Reading the interface of a minibinder against a Burkholderiales zinc ribbon protein

The starting design is a 90-residue helical minibinder that rests its helices 1 and 3 against a zinc ribbon domain-containing protein from Burkholderiales. Every structure and binding effect described here is computed, not measured.

Target sequence: MNHSAEPDDMPGLSVFEKSCAYCGARFRVLASHLPRQDVPEAYACPECGKHYELESAVEPEVRLLKPRSDGKQDRYQETMF

Starting design: SSEGILKELQKIWQKLETIVLQYEEIKKKKKGKKKTKKEKELIKELEEIVKQLEALLKKAEKEGASDEAIQKVRIVLRVARKLYRKYQNQ

The two are predicted to dock like this:
Amino acid sequence: MNHSAEPDDMPGLSVFEKSCAYCGARFRVLASHLPRQDVPEAYACPECGKHYELESAVEPEVRLLKPRSDGKQDRYQETMF
Amino acid sequence: SSEGILKELQKIWQKLETIVLQYEEIKKKKKGKKKTKKEKELIKELEEIVKQLEALLKKAEKEGASDEAIQKVRIVLRVARKLYRKYQNQ
Repeated sequence: MNHSAEPDDMPGLSVFEKSCAYCGARFRVLASHLPRQDVPEAYACPECGKHYELESAVEPEVRLLKPRSDGKQDRYQETMF
Repeated sequence: SSEGILKELQKIWQKLETIVLQYEEIKKKKKGKKKTKKEKELIKELEEIVKQLEALLKKAEKEGASDEAIQKVRIVLRVARKLYRKYQNQ
């Protein structure tokens, strides 16, 4: 038997955690969604600056949860070596 | 409290969603570039929503709501402001 859905559900907001692929920092990402308003938006790891994208109505909110785990202080650079 | 803040936010989000749906439907049917009376009314409602969200953010900070609740208020405020600017400029 199903309980009724929670009346305060906000389906247009999504929250998830991400670990940075470069530096290992963990951060929360909060995205927003509205009919015909979502476009590719960039966000960045708050520790190293590596960029990511998702569809969102505005630029996502990012909040650092755990500092980088790689022991470095550098910024991510999209360069060839 | 965070629960009270989020319940207010949910009501505001539902109004925002309704405004977007109504505005976008009018734009699909509209022949000219001048704003209709209904479009102007929706933009005014959106301006009031921005003010409500600004007040809600201050309330959430004053009441010490959770970091996640404050983040949710902030992102909805940014959405409302972006829509207000967008619809004003069309």

Helix 1 lies mostly along loops, with binder W13 against target M10, G12, L13 and L34. Helix 3 crosses the strands, where binder I75 meets a largely nonpolar patch around target L13, L30 and V58. Nearby, binder D67 pairs with target R28 and R63, and binder R78 with target E61.

Each round edits the current lead, the best design so far, and is judged against it. Below, target residues are always labelled as such, and all others are the binder's.

Round 1. Would passing over L to Y at position 83 mean missing a better binder?

Prediction: Yes, it binds better. Leucine at this helix 3 position touches only target Q37. Tyrosine keeps that contact, adds a hydrogen bond to it and reaches target L34, although E24 loses its own hydrogen bond to target Q37. The larger ring probably covers this loop better. The edited design becomes the current lead.

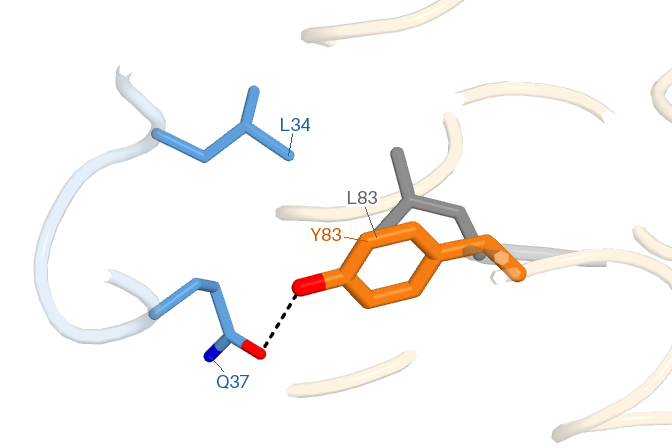
L to Y at position 83 beside target L34 and Q37, with the old side chain gray, the new one orange and target residues blue. These views use one predicted model apiece and draw its polar contacts as dashes; the description keeps to bonds found in a majority of the models.

Round 2. Are D to S at position 67, V to Y at 79 and K to V at 82 together favourable or unfavourable for binding?

Prediction: Strongly unfavourable. The binder can no longer be placed reliably, so its new contacts are unknown. Previously, D67 pairs with target R28 and R63, V79 and K82 touch target V58, and K82 bonds to the backbone of target A57. Lost polar contacts or crowding by tyrosine could be responsible.

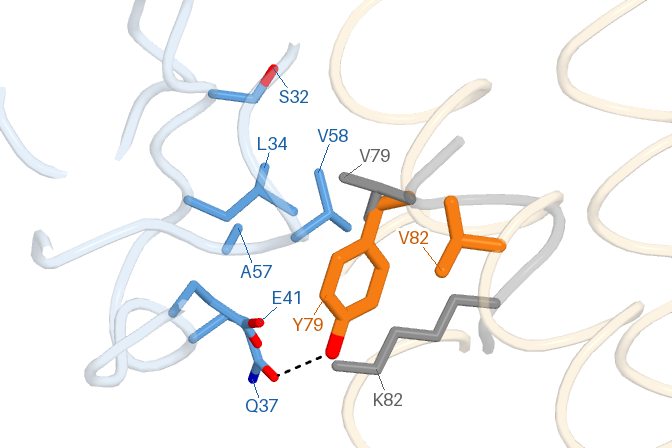
V to Y at position 79 and K to V at 82, near target S32, E41, A57 and V58.

Round 3. Do V to N at position 20, E to Y at 68 and R to Q at 74 help or harm binding?

Prediction: They harm it badly. Position 20 loses its nonpolar contact with target L34. Y68 trades a salt bridge with target R28 for contacts with target S4 and L13, while Q74 meets target L30. Helix 1 also loses contacts with target L34, P35 and Q37, suggesting that the whole binder shifts.

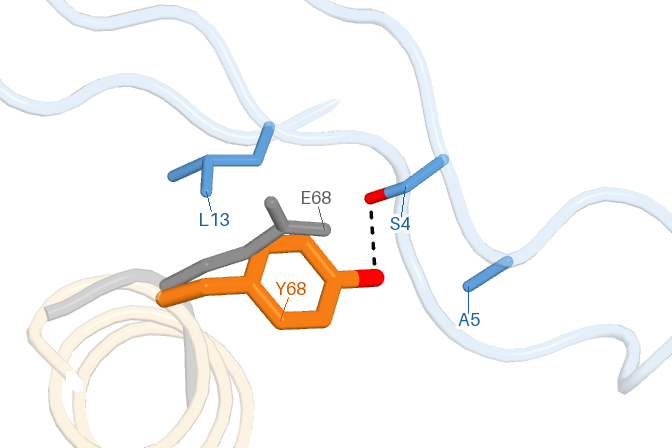
E to Y at position 68 near target S4, A5 and L13, with the old binder laid onto the new pose.

Round 4. Would skipping L to A at position 9, Q to I at 10 and R to P at 74 cost us a better binder?

Prediction: No, binding declines. A9 only grazes target M10, which leucine rests against, while I10 touches target D9 and M10. P74 has no lasting contact, and D67 and E68 lose their salt bridges to target R28. Proline cannot donate a backbone hydrogen bond and may distort helix 3.

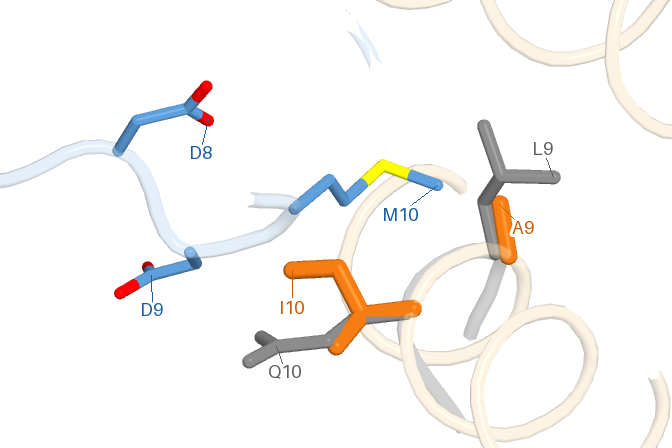
Q to I at position 10 and L to A at 9, beside target D8, D9 and M10.

Round 5. Is combining D to E at position 67, Q to M at 71 and V to T at 79 favourable or unfavourable?

Prediction: Favourable. E67 keeps the salt bridge to target R63 but not the one to target R28. M71 gives up glutamine's hydrogen bonds and lies against target R28, L30, E61 and R63, whose carbon chains may suit a flexible nonpolar partner. T79 exchanges contact with target V58 for a hydrogen bond to target S32. All three edits enter the current lead.

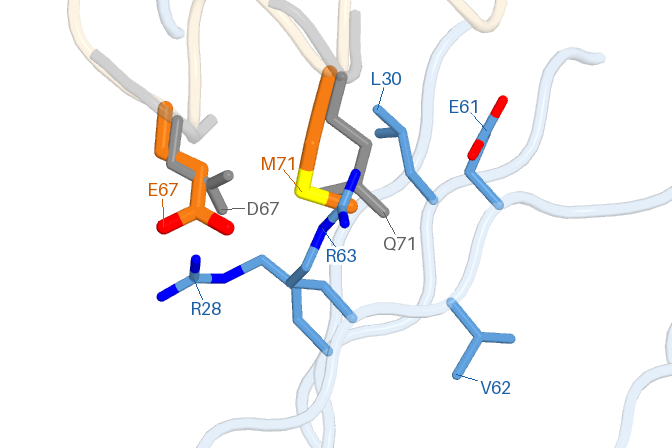
Q to M at position 71 and D to E at 67, among target R28, L30, E61 and R63.

Round 6. Does T to V at position 79 help or harm binding?

Prediction: It harms it. Valine restores contact with target V58 but loses the hydrogen bond to target S32. The two side chains are nearly the same size, so this lone reversal points to threonine's hydroxyl as part of the previous round's gain. T79 stays.

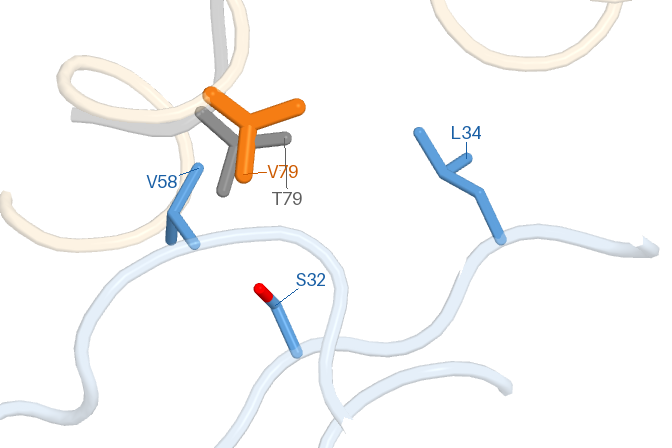
T to V at position 79, near target S32, L34 and V58.

Round 7. If we leave out E to Q at position 17, T to K at 79 and K to W at 86, do we miss a better binder?

Prediction: No, binding falls sharply. No dependable arrangement of the complex emerges. In the current lead, E17 touches target L34, T79 bonds to target S32 and K86 brushes target Q37. A long, charged lysine may not fit at 79, though the other edits could contribute.

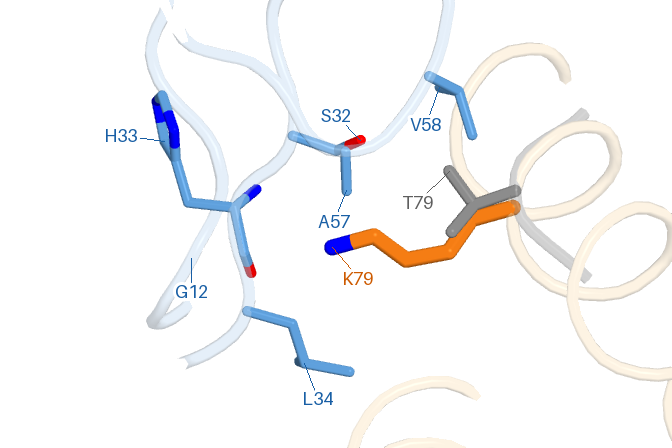
T to K at position 79, near target S32, H33, L34 and V58.

Round 8. Are E to L at position 24, R to K at 74 and I to L at 75 favourable or unfavourable?

Prediction: Neither; they look neutral. L24 loosens the contact with target Q37. Position 74 goes from facing the like charge of target R63 to skimming target E61. L75 keeps target L30, A31 and E61 and gains target S32, but lets go of target L13, V58 and P60. Leucine seems a workable substitute on this patch, but the current lead is unchanged.

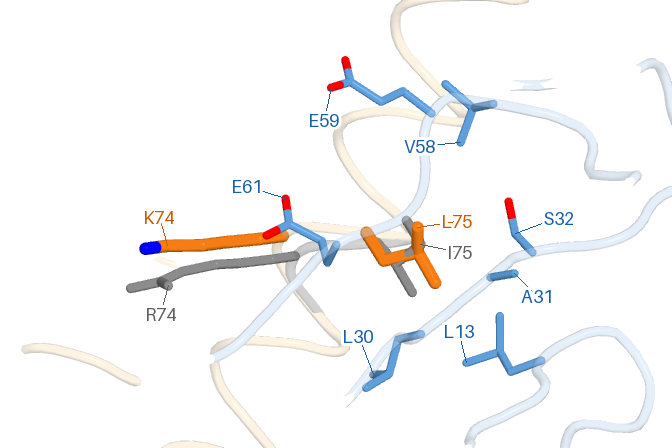
I to L at position 75 and R to K at 74, near target L13, L30, V58 and E61.

Round 9. Do E to Q at position 24, K to M at 72 and R to K at 78 help or harm?

Prediction: Neither, really. Q24 adds hydrogen bonds to target R36 and the backbone of target P35. M72 loses lysine's salt bridge to target D8 but rests against target P7 and L13. K78 preserves arginine's salt bridge to target E61 and adds one to target E59, so either positive side chain appears to suit this acidic stretch.

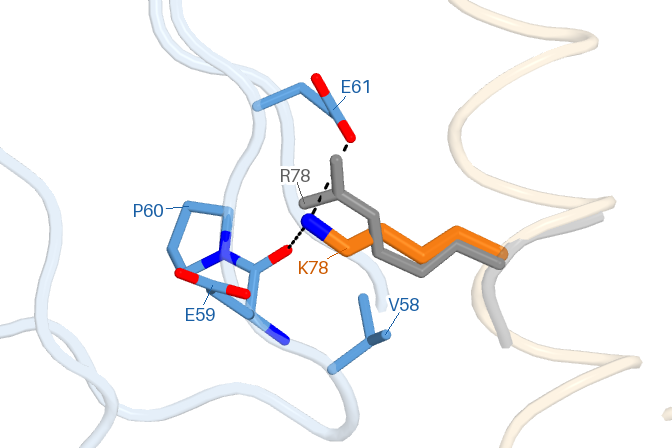
R to K at position 78, beside target V58, E59, P60 and E61.

Round 10. Would dropping E to K at position 24, E to D at 67 and R to V at 78 mean losing a better binder?

Prediction: No, binding is far weaker. V78 retains only target V58, losing the salt bridge to target E61 and the backbone bonds to target E59 and P60. K24 puts a positive charge near target R36. D67 pairs with target R28 and R63, so the other two edits are the likelier causes.

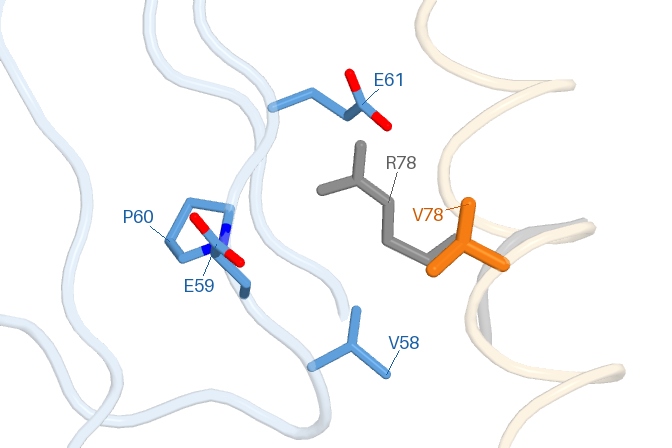
R to V at position 78, beside target V58, E59, P60 and E61.

Round 11. Is Y to F at position 87 favourable or unfavourable for binding?

Prediction: Neither. Both rings, late in helix 3, lack any lasting contact with the target, which probably explains why the hydroxyl is dispensable. Y87 remains.

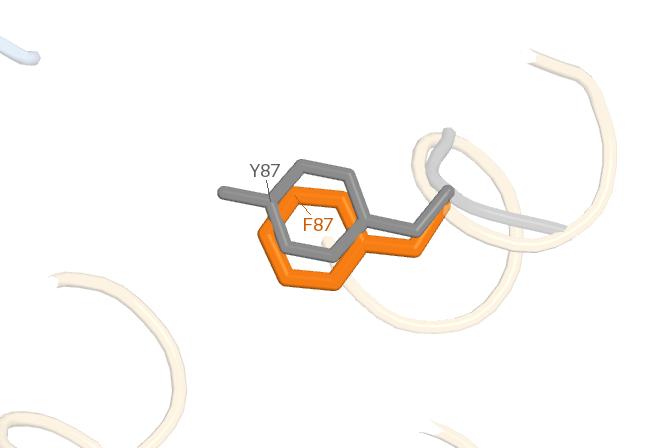
Y to F at position 87, with no target residue close enough to be drawn.

Round 12. Do K to N at position 7, E to Q at 68 and K to Q at 82 help or harm binding?

Prediction: Neither, really. Position 7 loses only a glancing contact with target S4, and Q68 removes a negative charge near target D8. Q82 still touches target V58 but gives up the salt bridge to target E41 and the backbone bond to target A57. Those links appear expendable, at least in this combination.

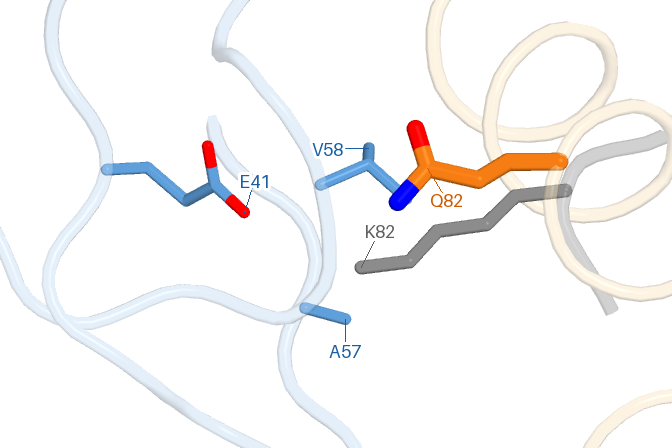
K to Q at position 82, near target E41, A57 and V58.

Round 13. Would setting aside K to R at position 7, R to Q at 74 and V to P at 76 forfeit a better binder?

Prediction: No, binding declines. R7 makes no lasting contact, and Q74 removes a like charge near target R63. P76 loses valine's contact with target L13, while K72 slips off target P7 and L30. Proline disturbing helix 3 is a plausible cause.

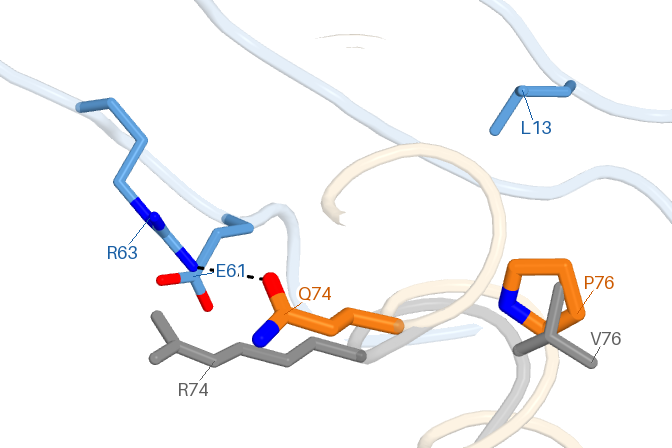
R to Q at position 74 and V to P at 76, near target L13, E61 and R63.

Round 14. Are W to Q at position 13, E to L at 24 and K to M at 72 favourable or unfavourable?

Prediction: Neither; binding is about the same. Q13 replaces tryptophan's broad contact with a hydrogen bond to the backbone of target H33, and L24 moves from target Q37 to R36. M72 loses the salt bridge to target D8 but spreads over target M10, L13, V15 and L30, perhaps offsetting the missing ring.

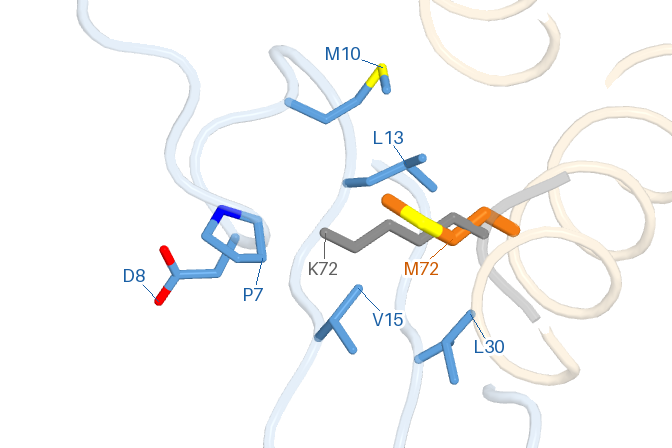
K to M at position 72, among target P7, D8, M10, L13, V15 and L30.

Round 15. Do L to F at position 6, Q to I at 10 and E to Q at 67 help or harm?

Prediction: Neither, really. F6 loses contact with target P7, and I10 touches target M10 as glutamine does. Q67 holds target R63 through a hydrogen bond in place of a salt bridge, suggesting that charge is optional there.

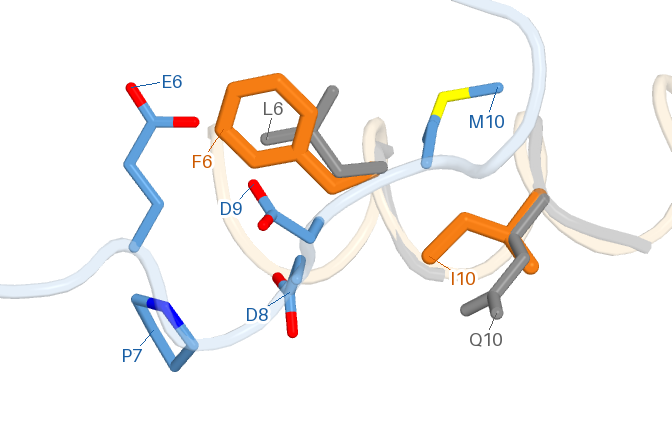
Q to I at position 10 and L to F at 6, near target P7, D9 and M10.

Round 16. Would passing up R to T at position 74, I to Y at 75 and R to D at 78 mean missing a better binder?

Prediction: No, it binds less well. Y75 keeps isoleucine's contacts and adds backbone bonds to target S32 and E59, while T74 stays clear of the target. D78 loses all of arginine's contacts. A short acid probably suits target E59 and E61 poorly, which may mask any benefit from tyrosine.

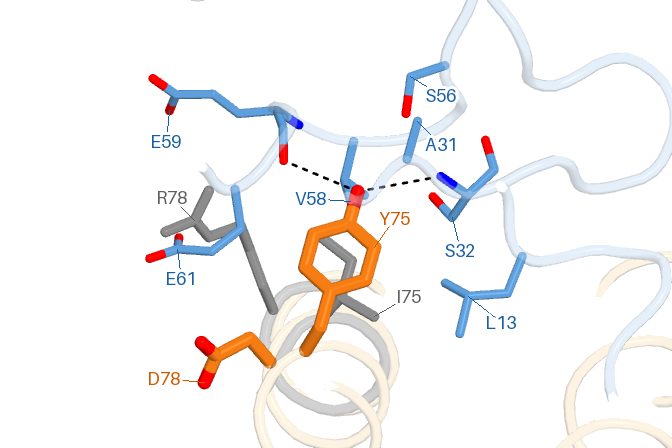
I to Y at position 75 and R to D at 78, near target S32, V58, E59 and E61.

Round 17. Are E to W at position 67, E to T at 68 and I to L at 75 favourable or unfavourable?

Prediction: They look neutral. W67 leans on target R63 without a salt bridge. T68 removes the like charge near target D8 and bonds to target R28. L75 makes the same exchange of contacts as in round 8. Both ends of this stretch seem tolerant.

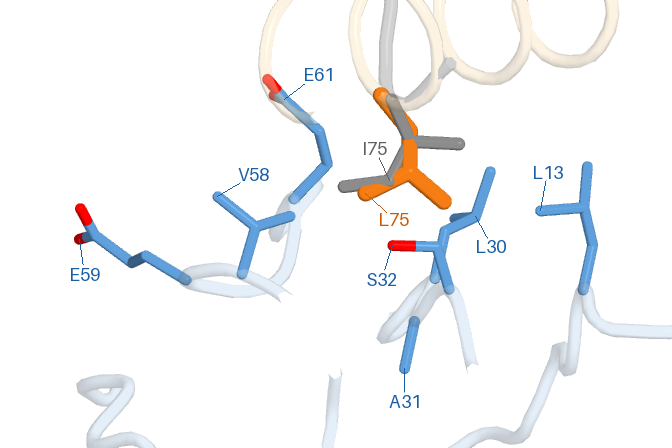
I to L at position 75, near target L13, L30, A31, S32 and E61.

Round 18. Do E to N at position 25, E to D at 68 and Y to F at 83 help or harm binding?

Prediction: Neither, really. N25 loses a faint contact with target R36, and D68 forms salt bridges with target R28 and R63. F83 loses the hydrogen bond to target Q37 but still covers target L34 and Q37, hinting that the ring matters more than the hydroxyl.

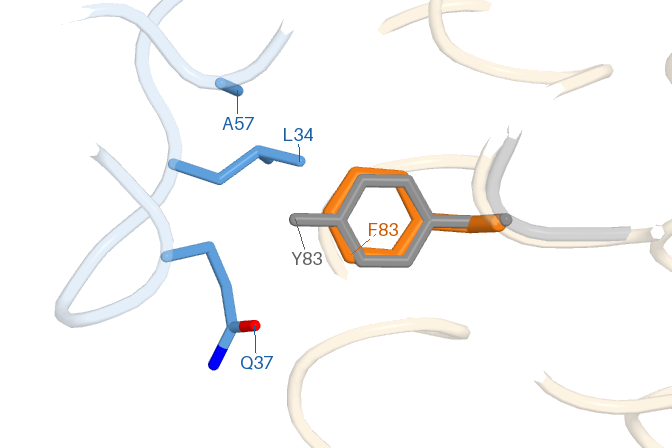
Y to F at position 83, near target L34, Q37 and A57.

Round 19. Would dropping E to Q at position 17, K to M at 72 and R to K at 74 mean missing a better binder?

Prediction: Yes, it binds better. Q17 keeps target L34 and adds a hydrogen bond to the backbone of target P11. M72 trades lysine's polar links for nonpolar contact with target P7, M10 and L30. K74 lies against target E61, no longer crowding target R63. Each edit appears earlier in a set that brings no gain, so none can take the credit alone. All three enter the current lead.

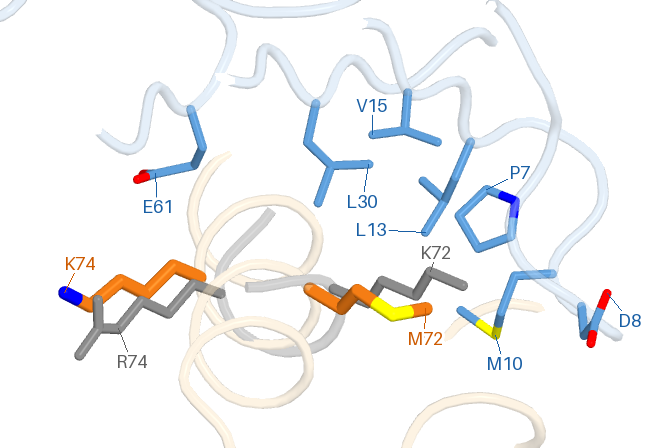
K to M at position 72 and R to K at 74, near target P7, M10, L30 and E61.

The round 19 design is the overall best, predicted to bind far better than the start. It carries Q17, E67, M71, M72, K74, T79 and Y83.

Final design: SSEGILKELQKIWQKLQTIVLQYEEIKKKKKGKKKTKKEKELIKELEEIVKQLEALLKKAEKEGASEEAIMMVKIVLRTARKYYRKYQNQ

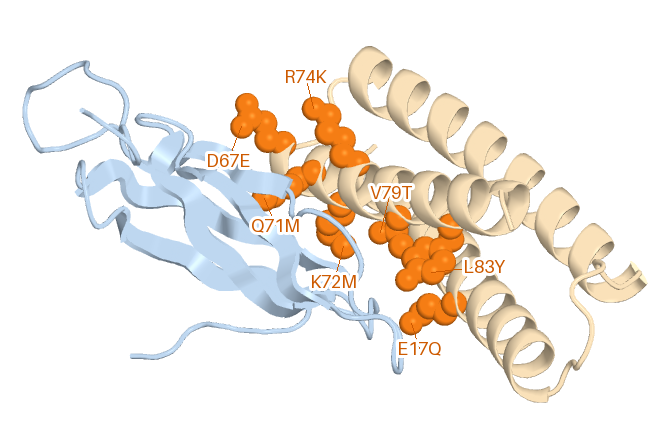
The whole final complex, with the target pale blue, the binder pale orange and side chains that differ from the start as orange spheres.

What does this target want from a binder? The predictions favour an interface carried mainly by helix 3, with nonpolar side chains at 71, 72 and 75 over target L30 and its neighbours. They favour a long, positive side chain at 78 for target E59 and E61, threonine at 79 for target S32, and an aromatic ring at 83 for target L34 and Q37. The edits at 79 and 83 are the clearest evidence, because they are tested alone. On helix 1, the best design keeps W13, Q17 and V20 against target L34, though W13 can be replaced in one combination. Positions 67 and 68, near target R28 and R63, accept several kinds of side chain.

The predictions disfavour proline within helix 3, long or bulky side chains at 79, valine or aspartate at 78, and a positive charge at 24 beside target R36. These warnings come from combined edits, so each is an inference.